Biochemist: Which surface does this minibinder cover? The target is a But2 C-terminal domain-containing protein from Stachybotrys.

Target: MRLTAIILTLAGSALALPVAEPIEPAFTAVTHSGSGCPQDTSVESIDGGKSYKIHGFSSRAPGPDTTQNCALHLNAGGQSKLQLSLKHATVRAHGYFPSGAGLTYYLTNFWTSQPANTGTTTGTWTNSGGTINGPLVVEIEVPADERVWSKCGETDIMNPNFRVVLQDTGYYGTRNSLVTTETLTYVWREC

Starting binder: MEDKATGFYAILEEDVDDDGRKTSKAIFITRIKRNGKVRYYVFKYEYYYDDDDDDDYEYYEEEDDADIDLEELKKKVDDDILRKVLSR

Folding the sequences together gives this model.
Amino acid sequence: MRLTAIILTLAGSALALPVAEPIEPAFTAVTHSGSGCPQDTSVESIDGGKSYKIHGFSSRAPGPDTTQNCALHLNAGGQSKLQLSLKHATVRAHGYFPSGAGLTYYLTNFWTSQPANTGTTTGTWTNSGGTINGPLVVEIEVPADERVWSKCGETDIMNPNFRVVLQDTGYYGTRNSLVTTETLTYVWREC
Amino acid sequence: MEDKATGFYAILEEDVDDDGRKTSKAIFITRIKRNGKVRYYVFKYEYYYDDDDDDDYEYYEEEDDADIDLEELKKKVDDDILRKVLSR
């Protein structure tokens, strides 16, 4: 009687049926803005919203294009009892950097419903070897204290903005058939 | 706080194929320091371009290791490369 009912109730805690495992974020609309991807240029979403080809991204120093940015505007579907954030960005593009040259990078993110809650991860990358003229990767891990989280369960627009500032002489961006590709990873947390 | 990143890029091999196309194998290592913590990223590529169109090239990623520590880096790169990365 009591013990049997209690055991069944406790056995039901096996229970811990996983909360519906968070799937990759579902993006219903993707738009873009920025000097490195103006609205009239092509940005292609690939791999189900993990990667983006940014055809127009081209930062060049010296000159007026020493700073370039591309903001993605990602309408991300919510998941019950979960919050979403950006974890990491990997950018692959053509780079030209003599020894000692480099760039400053910024990854800024916010949710449209919470524009005052903005996270920025920044760093300085420097070429420590001979001249680079080929594929070059910028890696940005968003530390936990710089992550900004969606509201619990809510669909919202995530706005990751990748910016480079070339420090001296250089190039970073799309060159011919090598298209700047930004790959994003995400993290869910329970709320 | 901000990342202090240094990139190390080296050509590991250069070759010319039977069609005269230059090929290169390269390694790109990023060391990122933040708040006393050091993490490494290792990307190995092979890339080449057609001699008929030297404005256009493609590359193939051979290895992509993210967010590894020094002990793991030691397993992934030759001593010559490791010494150059660590002397920075």
């Amino acid at each position: 009687m009591r013990l049997t009912a209690i055991i069944l109730t406790l056995a039901g805690s096996a229970l811990a049926l996983p909360v519906a495992e968070p799937i990759e974020p579902a993006f219903t609309a993707v738009t873009h803005s920025g000097s490195g991807c103006p609205q009239d240029t092509s940005v292609e979403s690939i791999d189900g919203g993990k990667s983006y080809k940014i055809h127009g991204f081209s930062s060049r120093a010296p000159g007026p294009d020493t700073t370039q940015n591309c903001a993605l505007h990602l309408n991300a579907g919510g998941q019950s009892k979960l919050q979403l954030s950006l974890k990491h960005a990997t950018v692959r593009a053509h780079g030209y950097f003599p020894s000692g040259a480099g760039l400053t990078y910024y990854l800024t993110n916010f949710w449209t419903s919470q524009p005052a809650n903005t996270g920025t991860t920044t760093g300085t990358w420097t070429n420590s070897g001979g001249t680079i003229n080929g594929p070059l990767v910028v890696e940005i891990e968003v530390p936990a204290d710089e992550r900004v989280w969606s509201k619990c369960g809510e669909t919202d627009i995530m706005n990751p903005n990748f910016r480079v500032v070339l420090q001296d002489t250089g190039y970073y961006g799309t060159r011919n058939s090598l298209v700047t590709t930004e790959t994003l990873t995400y993290v869910w947390r329970e709320c | 706080m901000e990342d202090k990143a240094t990139g190390f890029y080296a050509i590991l091999e250069e070759d010319v194929d039977d069609d005269g196309r230059k090929t290169s194998k390269a390694i790109f290592i990023t060391r990122i320091k933040r708040n006393g913590k050091v993490r490494y990223y290792v990307f190995k590529y092979e890339y080449y371009y057609d001699d008929d169109d030297d404005d256009d090239y493609e590359y193939y990623e051979e290895e992509d290791d993210a967010d590894i520590d020094l002990e793991e880096l030691k397993k992934k790169v030759d001593d010559d490369i490791l010494r150059k990365v660590l002397s920075r």

Structural biologist: It covers an exposed strand edge, the neighboring sheet and nearby loops. The binder's first strand pairs with the target's Thr122 to Ser128, while its other strands lie across Pro135 and Val137. All structures and outcomes here are model predictions, so experiments might disagree.

Biochemist: The first trial is Y9Q/E63N. The binder's Tyr9 rests on the target's Ile132, and Glu63 has no lasting partner. Is weaker binding predicted than at the start?

Structural biologist: No, better binding is predicted, and both edits are kept. Gln9 still meets Ile132, Asn63 stays free, and the binder's Arg34 loses its salt bridge to target Glu146. These contacts don't explain the gain.

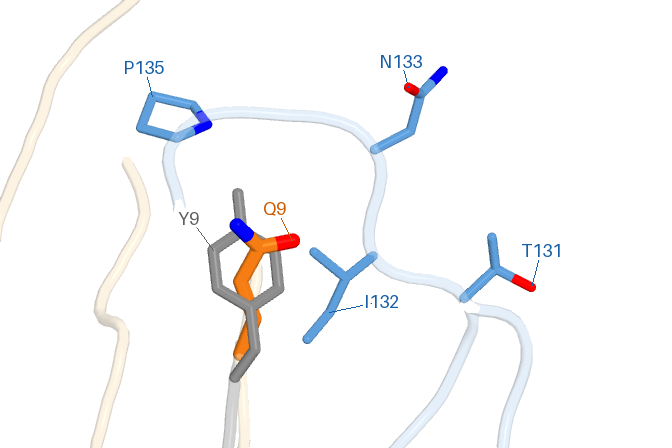
Y9Q near Ile132, with the old side chain gray, the new one orange and target residues blue. Here and below, any dashes link polar atoms that lie close in one sampled model; the description keeps to bonds found in a majority of the models.

Biochemist: In A5S/F8G, Ala5 pairs with the target strand and touches its Trp125, while Phe8 grazes its Ser128 and Gly129. Is predicted affinity gained or lost?

Structural biologist: Much is lost, in the prediction. Ser5 hydrogen-bonds to the Thr124 backbone but gives up Trp125 and the pairing with Thr126. Flexible Gly8 may also loosen the strand.

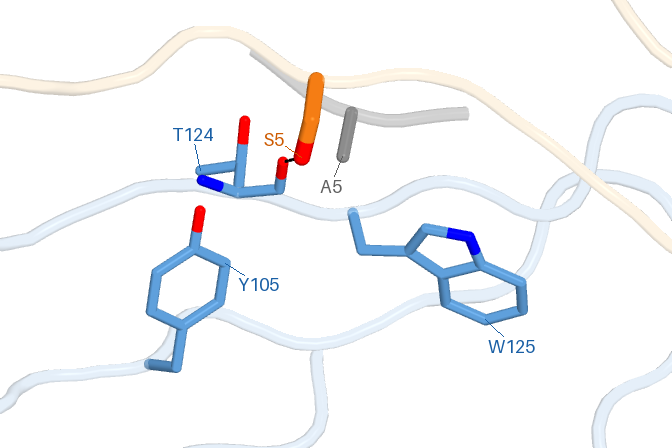
A5S beside target Tyr105, Thr124 and Trp125.

Biochemist: Say whether D56Y/Y59I hurts or helps. Asp56 touches the target's Asn176, and Tyr59 covers its Pro135 and Leu178.

Structural biologist: It is predicted to hurt badly. Tyr56 reaches Pro135, but the binder shifts, Ile59 loses contact, and the binder's Tyr57 leaves target His94. The original aromatic arrangement probably fits this patch better.

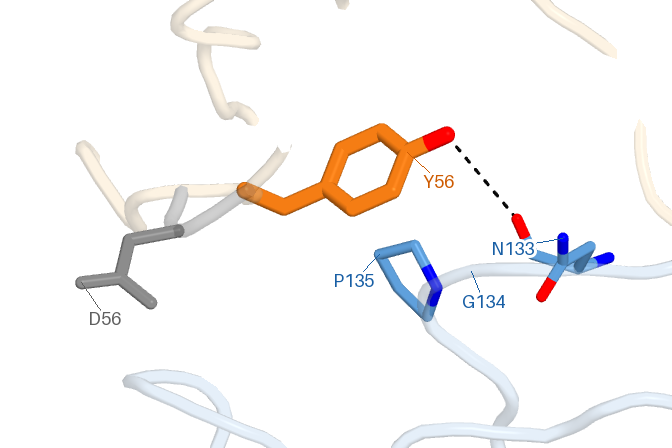
D56Y near target Asn133, Gly134 and Pro135, with the old binder laid onto the new pose.

Biochemist: G7N/Y59R changes that tyrosine again, along with Gly7, whose backbone bonds to the target's Thr126 and Ser128. Is the complex expected to strengthen or weaken?

Structural biologist: The modelled complex weakens greatly, with no reliable placement for the binder. Asparagine may crowd the paired strands, and arginine may suit the nonpolar patch poorly.

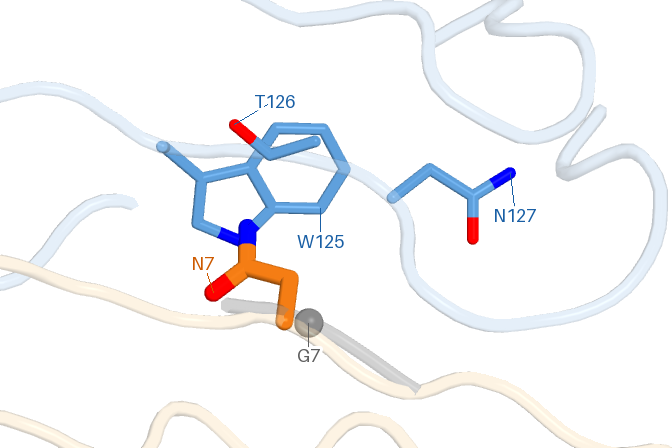
G7N near target Trp125, Thr126 and Asn127, with the variant laid onto the earlier pose.

Biochemist: Assume F8L/I32G is introduced. Phe8 only brushes the target's loop, and Ile32 its Glu139. Is binding predicted to drop?

Structural biologist: Yes, steeply, and no convincing pose emerges. Such faint contacts hardly account for that, so these residues may support the binder's own fold.

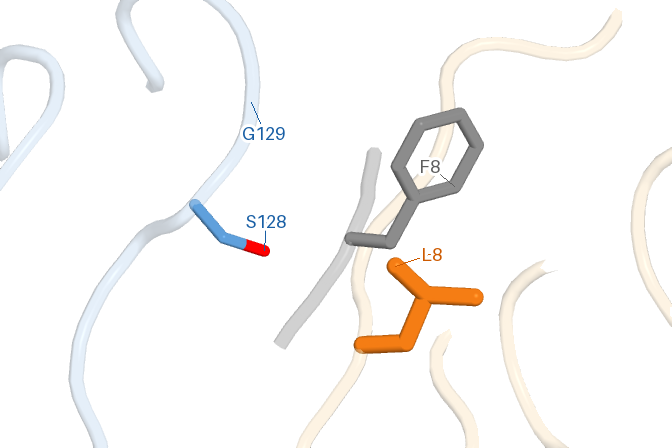
F8L beside target Ser128 and Gly129.

Biochemist: Where does K4P/Y41F stand against the best design so far? Lys4 skims the target's Thr124, and Tyr41 leans on its Glu139.

Structural biologist: Far behind in predicted binding, without a dependable pose. Proline lacks a backbone NH and could distort the pairing strand, while phenylalanine removes a hydroxyl near an acid.

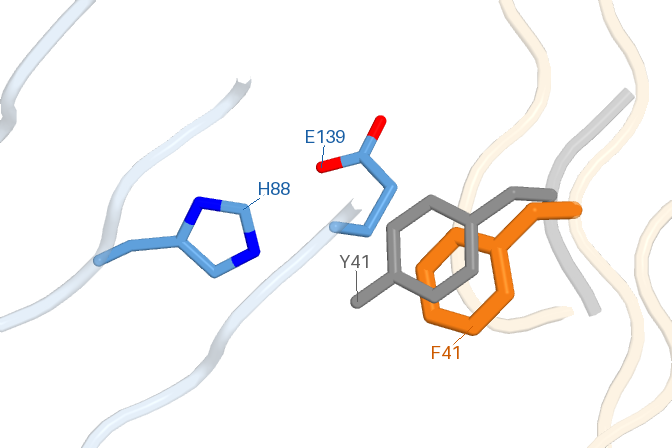
Y41F near target His88 and Glu139.

Biochemist: A5R/Y47R replaces the alanine on target Trp125 and a tyrosine on target Pro135. Would the variant be expected to bind less well?

Structural biologist: No, comparable binding is expected, so neither edit is kept. Arg5 retains the pairing and Trp125, hydrogen-bonds to Tyr105 and forms a salt bridge with Glu139. Arg47 trades Pro135 for the Asn133 backbone. Gains and losses may cancel.

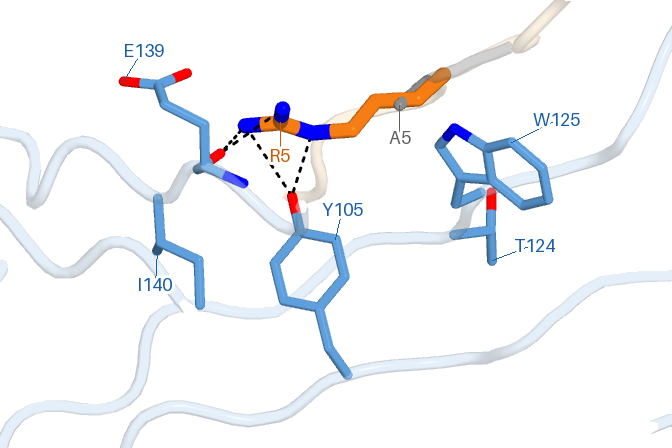
A5R among target Tyr105, Trp125 and Glu139.

Biochemist: Tell me whether R34Q/D56T gains or loses predicted affinity. Arg34 currently lies against the target's Glu141, and Asp56 against its Asn176.

Structural biologist: Predicted affinity falls sharply, and the docking becomes uncertain. Removing a positive charge beside an acidic stretch could contribute, as could altering the binder loop around position 56.

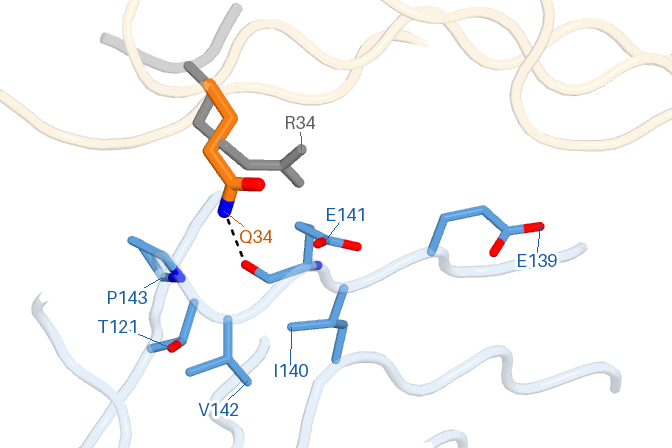
R34Q near target Glu139, Glu141 and Pro143.

Biochemist: Does D3T/Y45F hurt or help? Asp3 hydrogen-bonds to the target's Tyr105 and pairs with its Thr122 and Thr124. Tyr45 sits on its Pro135.

Structural biologist: It helps in the model, and both edits carry forward. Thr3 keeps the pairing without the Tyr105 bond, Phe45 stays on Pro135, and the binder's Thr30 gains a hydrogen bond to Trp125. Threonine's preference for strands may help, though neither edit is tested alone.

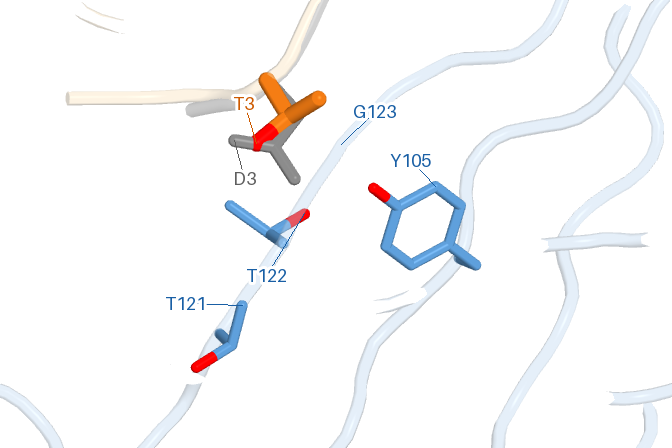
D3T beside target Tyr105 and Thr122.

Biochemist: With Y41D/R88D, does the modelled complex strengthen or weaken? Tyr41 now covers target Val137 and Glu139, and Arg88 bonds to the backbone of target Ser128.

Structural biologist: It is computed to weaken greatly. Asp41 puts a negative charge next to Glu139, which likely repels it, and Asp88 loses hold of the target.

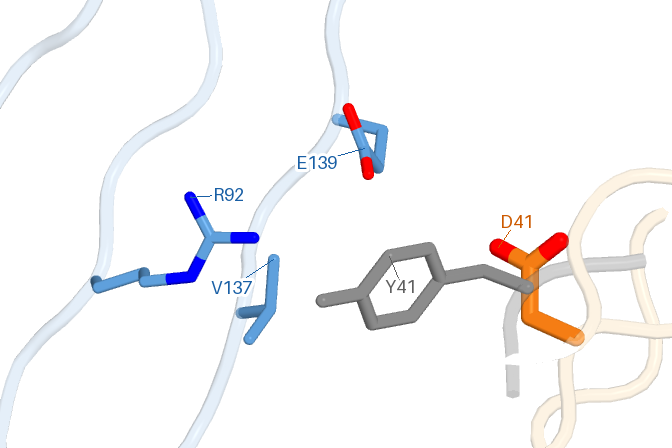
Y41D near target Arg92, Val137 and Glu139.

Biochemist: Suppose F43G/D55E goes in. Phe43 presses on the target's Arg92, while Asp55 forms a salt bridge with its Arg175 and a backbone bond to Asn176. Is a drop predicted?

Structural biologist: Yes, a large one. Glu55 preserves both interactions, whereas Gly43 makes no stable contact. Losing the ring is the likelier cause, since that could leave a gap and destabilize the sheet.

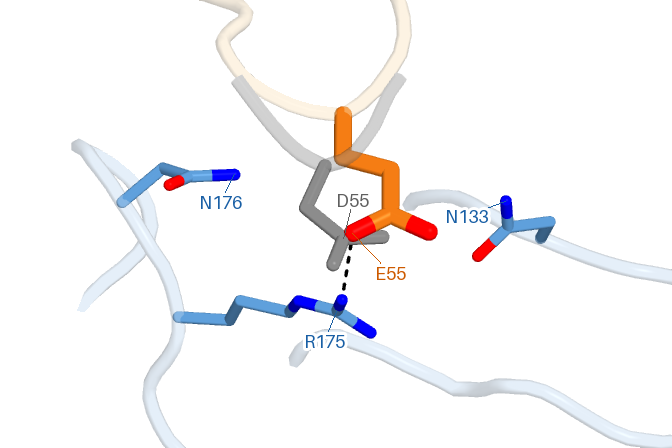
D55E beside target Arg175 and Asn176.

Biochemist: Where does A66G/R88H land? Ala66 just reaches the target's Glu139, and Arg88 holds its Ser128.

Structural biologist: Behind the best design so far in predicted binding. His88 touches Ser128 without the hydrogen bond, and Gly66 loses contact. Arginine's reach may matter, or glycine may loosen the strand.

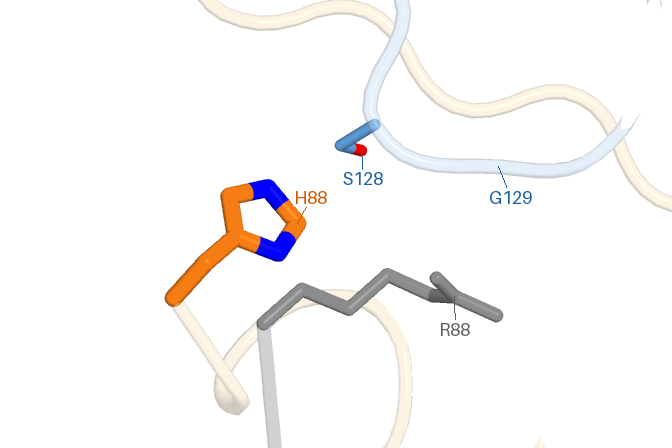
R88H beside target Ser128 and Gly129.

Biochemist: E2A/A5H changes Glu2, which touches target Thr122 and Gly123, and Ala5 on Trp125. Would weaker binding be expected?

Structural biologist: No, stronger binding is predicted, and this becomes the best design so far. Ala2 keeps Thr122. His5 maintains the pairing, nestles against Tyr105, Thr124 and Trp125, and hydrogen-bonds to Tyr105. Its polar ring plausibly fills space that alanine leaves empty, though Ala2 may contribute.

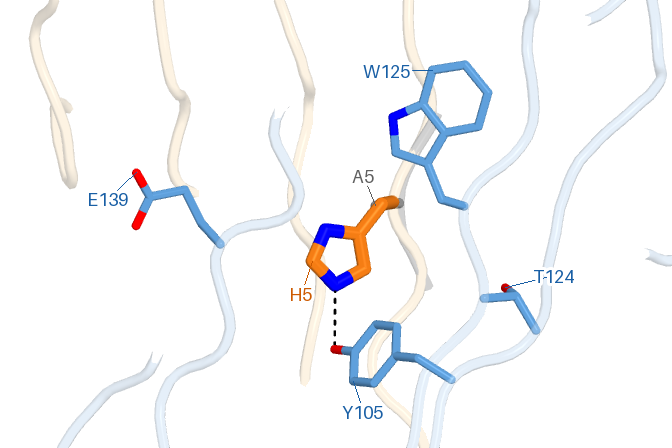
A5H among target Tyr105, Thr124 and Trp125.

Biochemist: Does F8Y/E62D gain or lose computed affinity? Phe8 is at the fringe of target Ser128 and Gly129, and Glu62 has no regular partner.

Structural biologist: Neither, as predicted affinity is about unchanged, and the edits are dropped. Tyr8 settles on Gly129 and Asp62 stays free. Given the glycine and leucine variants, an aromatic ring may be what position 8 needs.

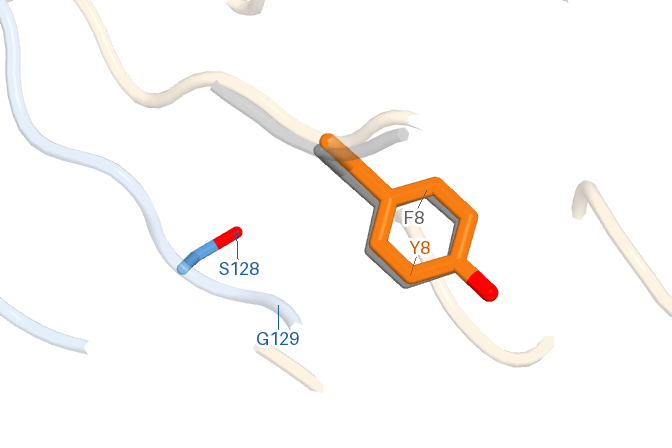
F8Y beside target Ser128 and Gly129.

Biochemist: Say whether F28L/Y41Q hurts or helps. Phe28 contacts the target's Trp125, Leu136 and Val137, and Tyr41 its Val137 and Glu139.

Structural biologist: Neither, by prediction, so it is set aside. Leu28 lies on Trp125 and Ile132, while Gln41 keeps Val137 and hydrogen-bonds to Glu139. The binder's His5 swaps its Tyr105 bond for others. Leucine apparently supplies enough nonpolar surface, and glutamine, like tyrosine, offers the acid a hydrogen-bond donor.

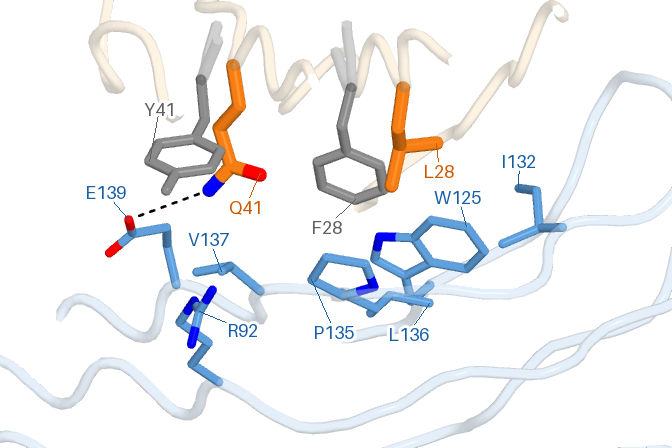
F28L/Y41Q near target Trp125, Ile132, Val137 and Glu139.

Biochemist: Does H5N/R34V strengthen or weaken the modelled complex? His5 engages target Tyr105 and Trp125, while Arg34 now touches Pro143 and bridges to Glu146.

Structural biologist: The predicted complex is far weaker, with no trustworthy pose. Asparagine may be too short to replace the ring, and valine cannot form a salt bridge. Either could be responsible.

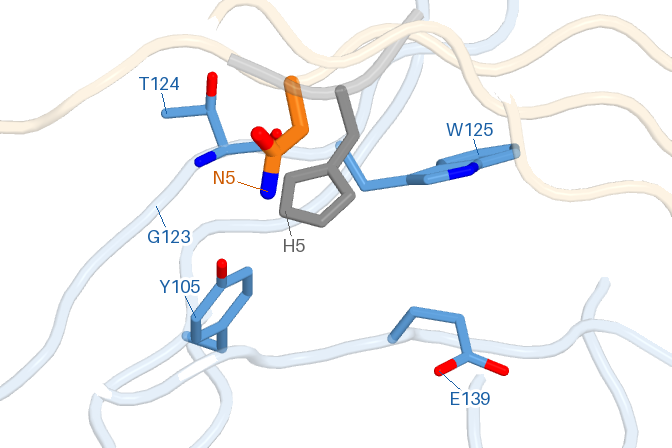
H5N near target Tyr105 and Trp125, with the variant laid onto the earlier pose.

Biochemist: Assume Q9E/I32V is introduced, with Gln9 on target Ile132 and Ile32 at the margin of Glu139. Is binding predicted to drop?

Structural biologist: Yes, heavily, and the binder finds no clear position. A charge may be unwelcome against nonpolar Ile132, but both variants that shrink Ile32 fare badly, so the cause is unresolved.

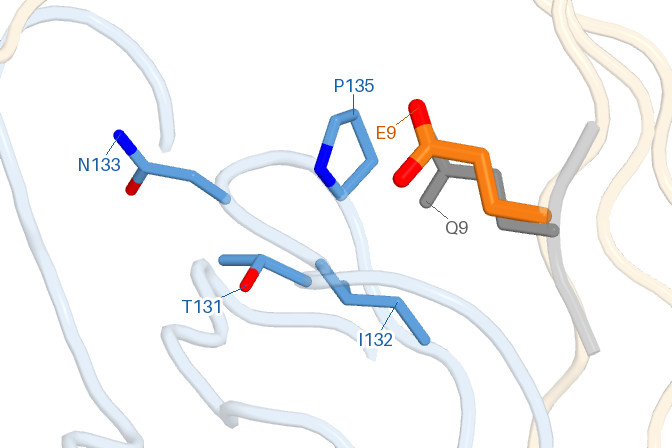
Q9E near target Ile132 and Pro135, with the variant laid onto the earlier pose.

Biochemist: Where does T3H/F8Y stand? Thr3 pairs with the target's Thr122 and Thr124, and Phe8 skirts its loop.

Structural biologist: Level with the best design so far in predicted binding, and it is not adopted. His3 keeps the pairing and bonds to the Glu141 backbone, while Tyr8 again meets Gly129. These peripheral contacts seem to add little.

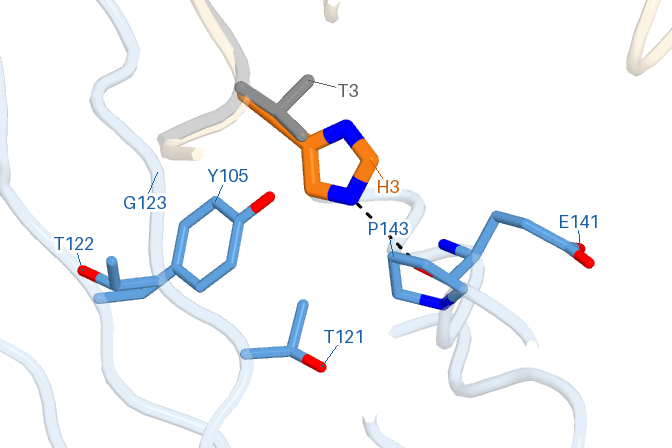
T3H near target Thr122 and Glu141.

Biochemist: Which design is best overall?

Structural biologist: The one carrying E2A/D3T/A5H/Y9Q/Y45F/E63N. Its interface is confidently modelled, and it is predicted to bind far better than the start.

Final binder: MATKHTGFQAILEEDVDDDGRKTSKAIFITRIKRNGKVRYYVFKFEYYYDDDDDDDYEYYEENDDADIDLEELKKKVDDDILRKVLSR

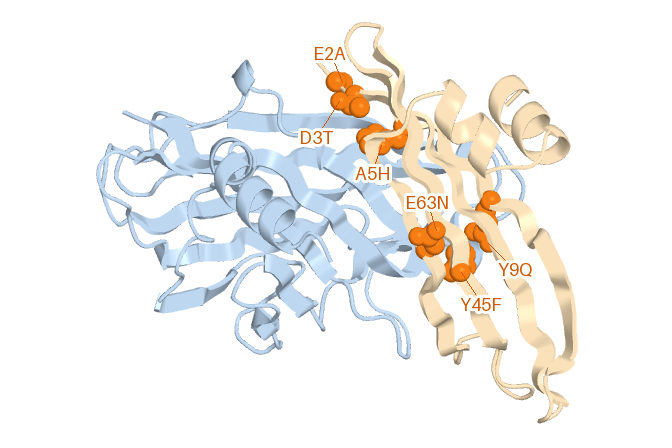
The whole final complex, with the target pale blue, the binder pale orange and side chains that differ from the start as orange spheres.

Biochemist: What does this target want from a binder?

Structural biologist: Since the edits come in pairs, individual preferences are inferences. The predictions favor a strand that pairs with target Thr122 to Ser128 through binder positions 3, 5 and 7, with threonine or histidine at 3 and glycine at 7. Position 5 suits histidine, or perhaps arginine, reaching target Tyr105 and Trp125, and position 9 suits a neutral residue on Ile132.

Across the sheet, they favor phenylalanine or leucine at binder position 28 against target Trp125, a ring at 43 near Val137, and aromatics at 45, 57 and 59 around Pro135, His94 and Leu178. Tyrosine or glutamine at 41 suits target Glu139. At the rim, binder Arg34, Glu61 and Arg88 meet target Glu146, Arg92 and Ser128, respectively.

They disfavor proline or new glycines in the binder's strands, acids at 9 or 41, small polar residues at 5, and replacing Asp56. They also argue for keeping Ile32 and an aromatic ring at 8, however little those touch the target.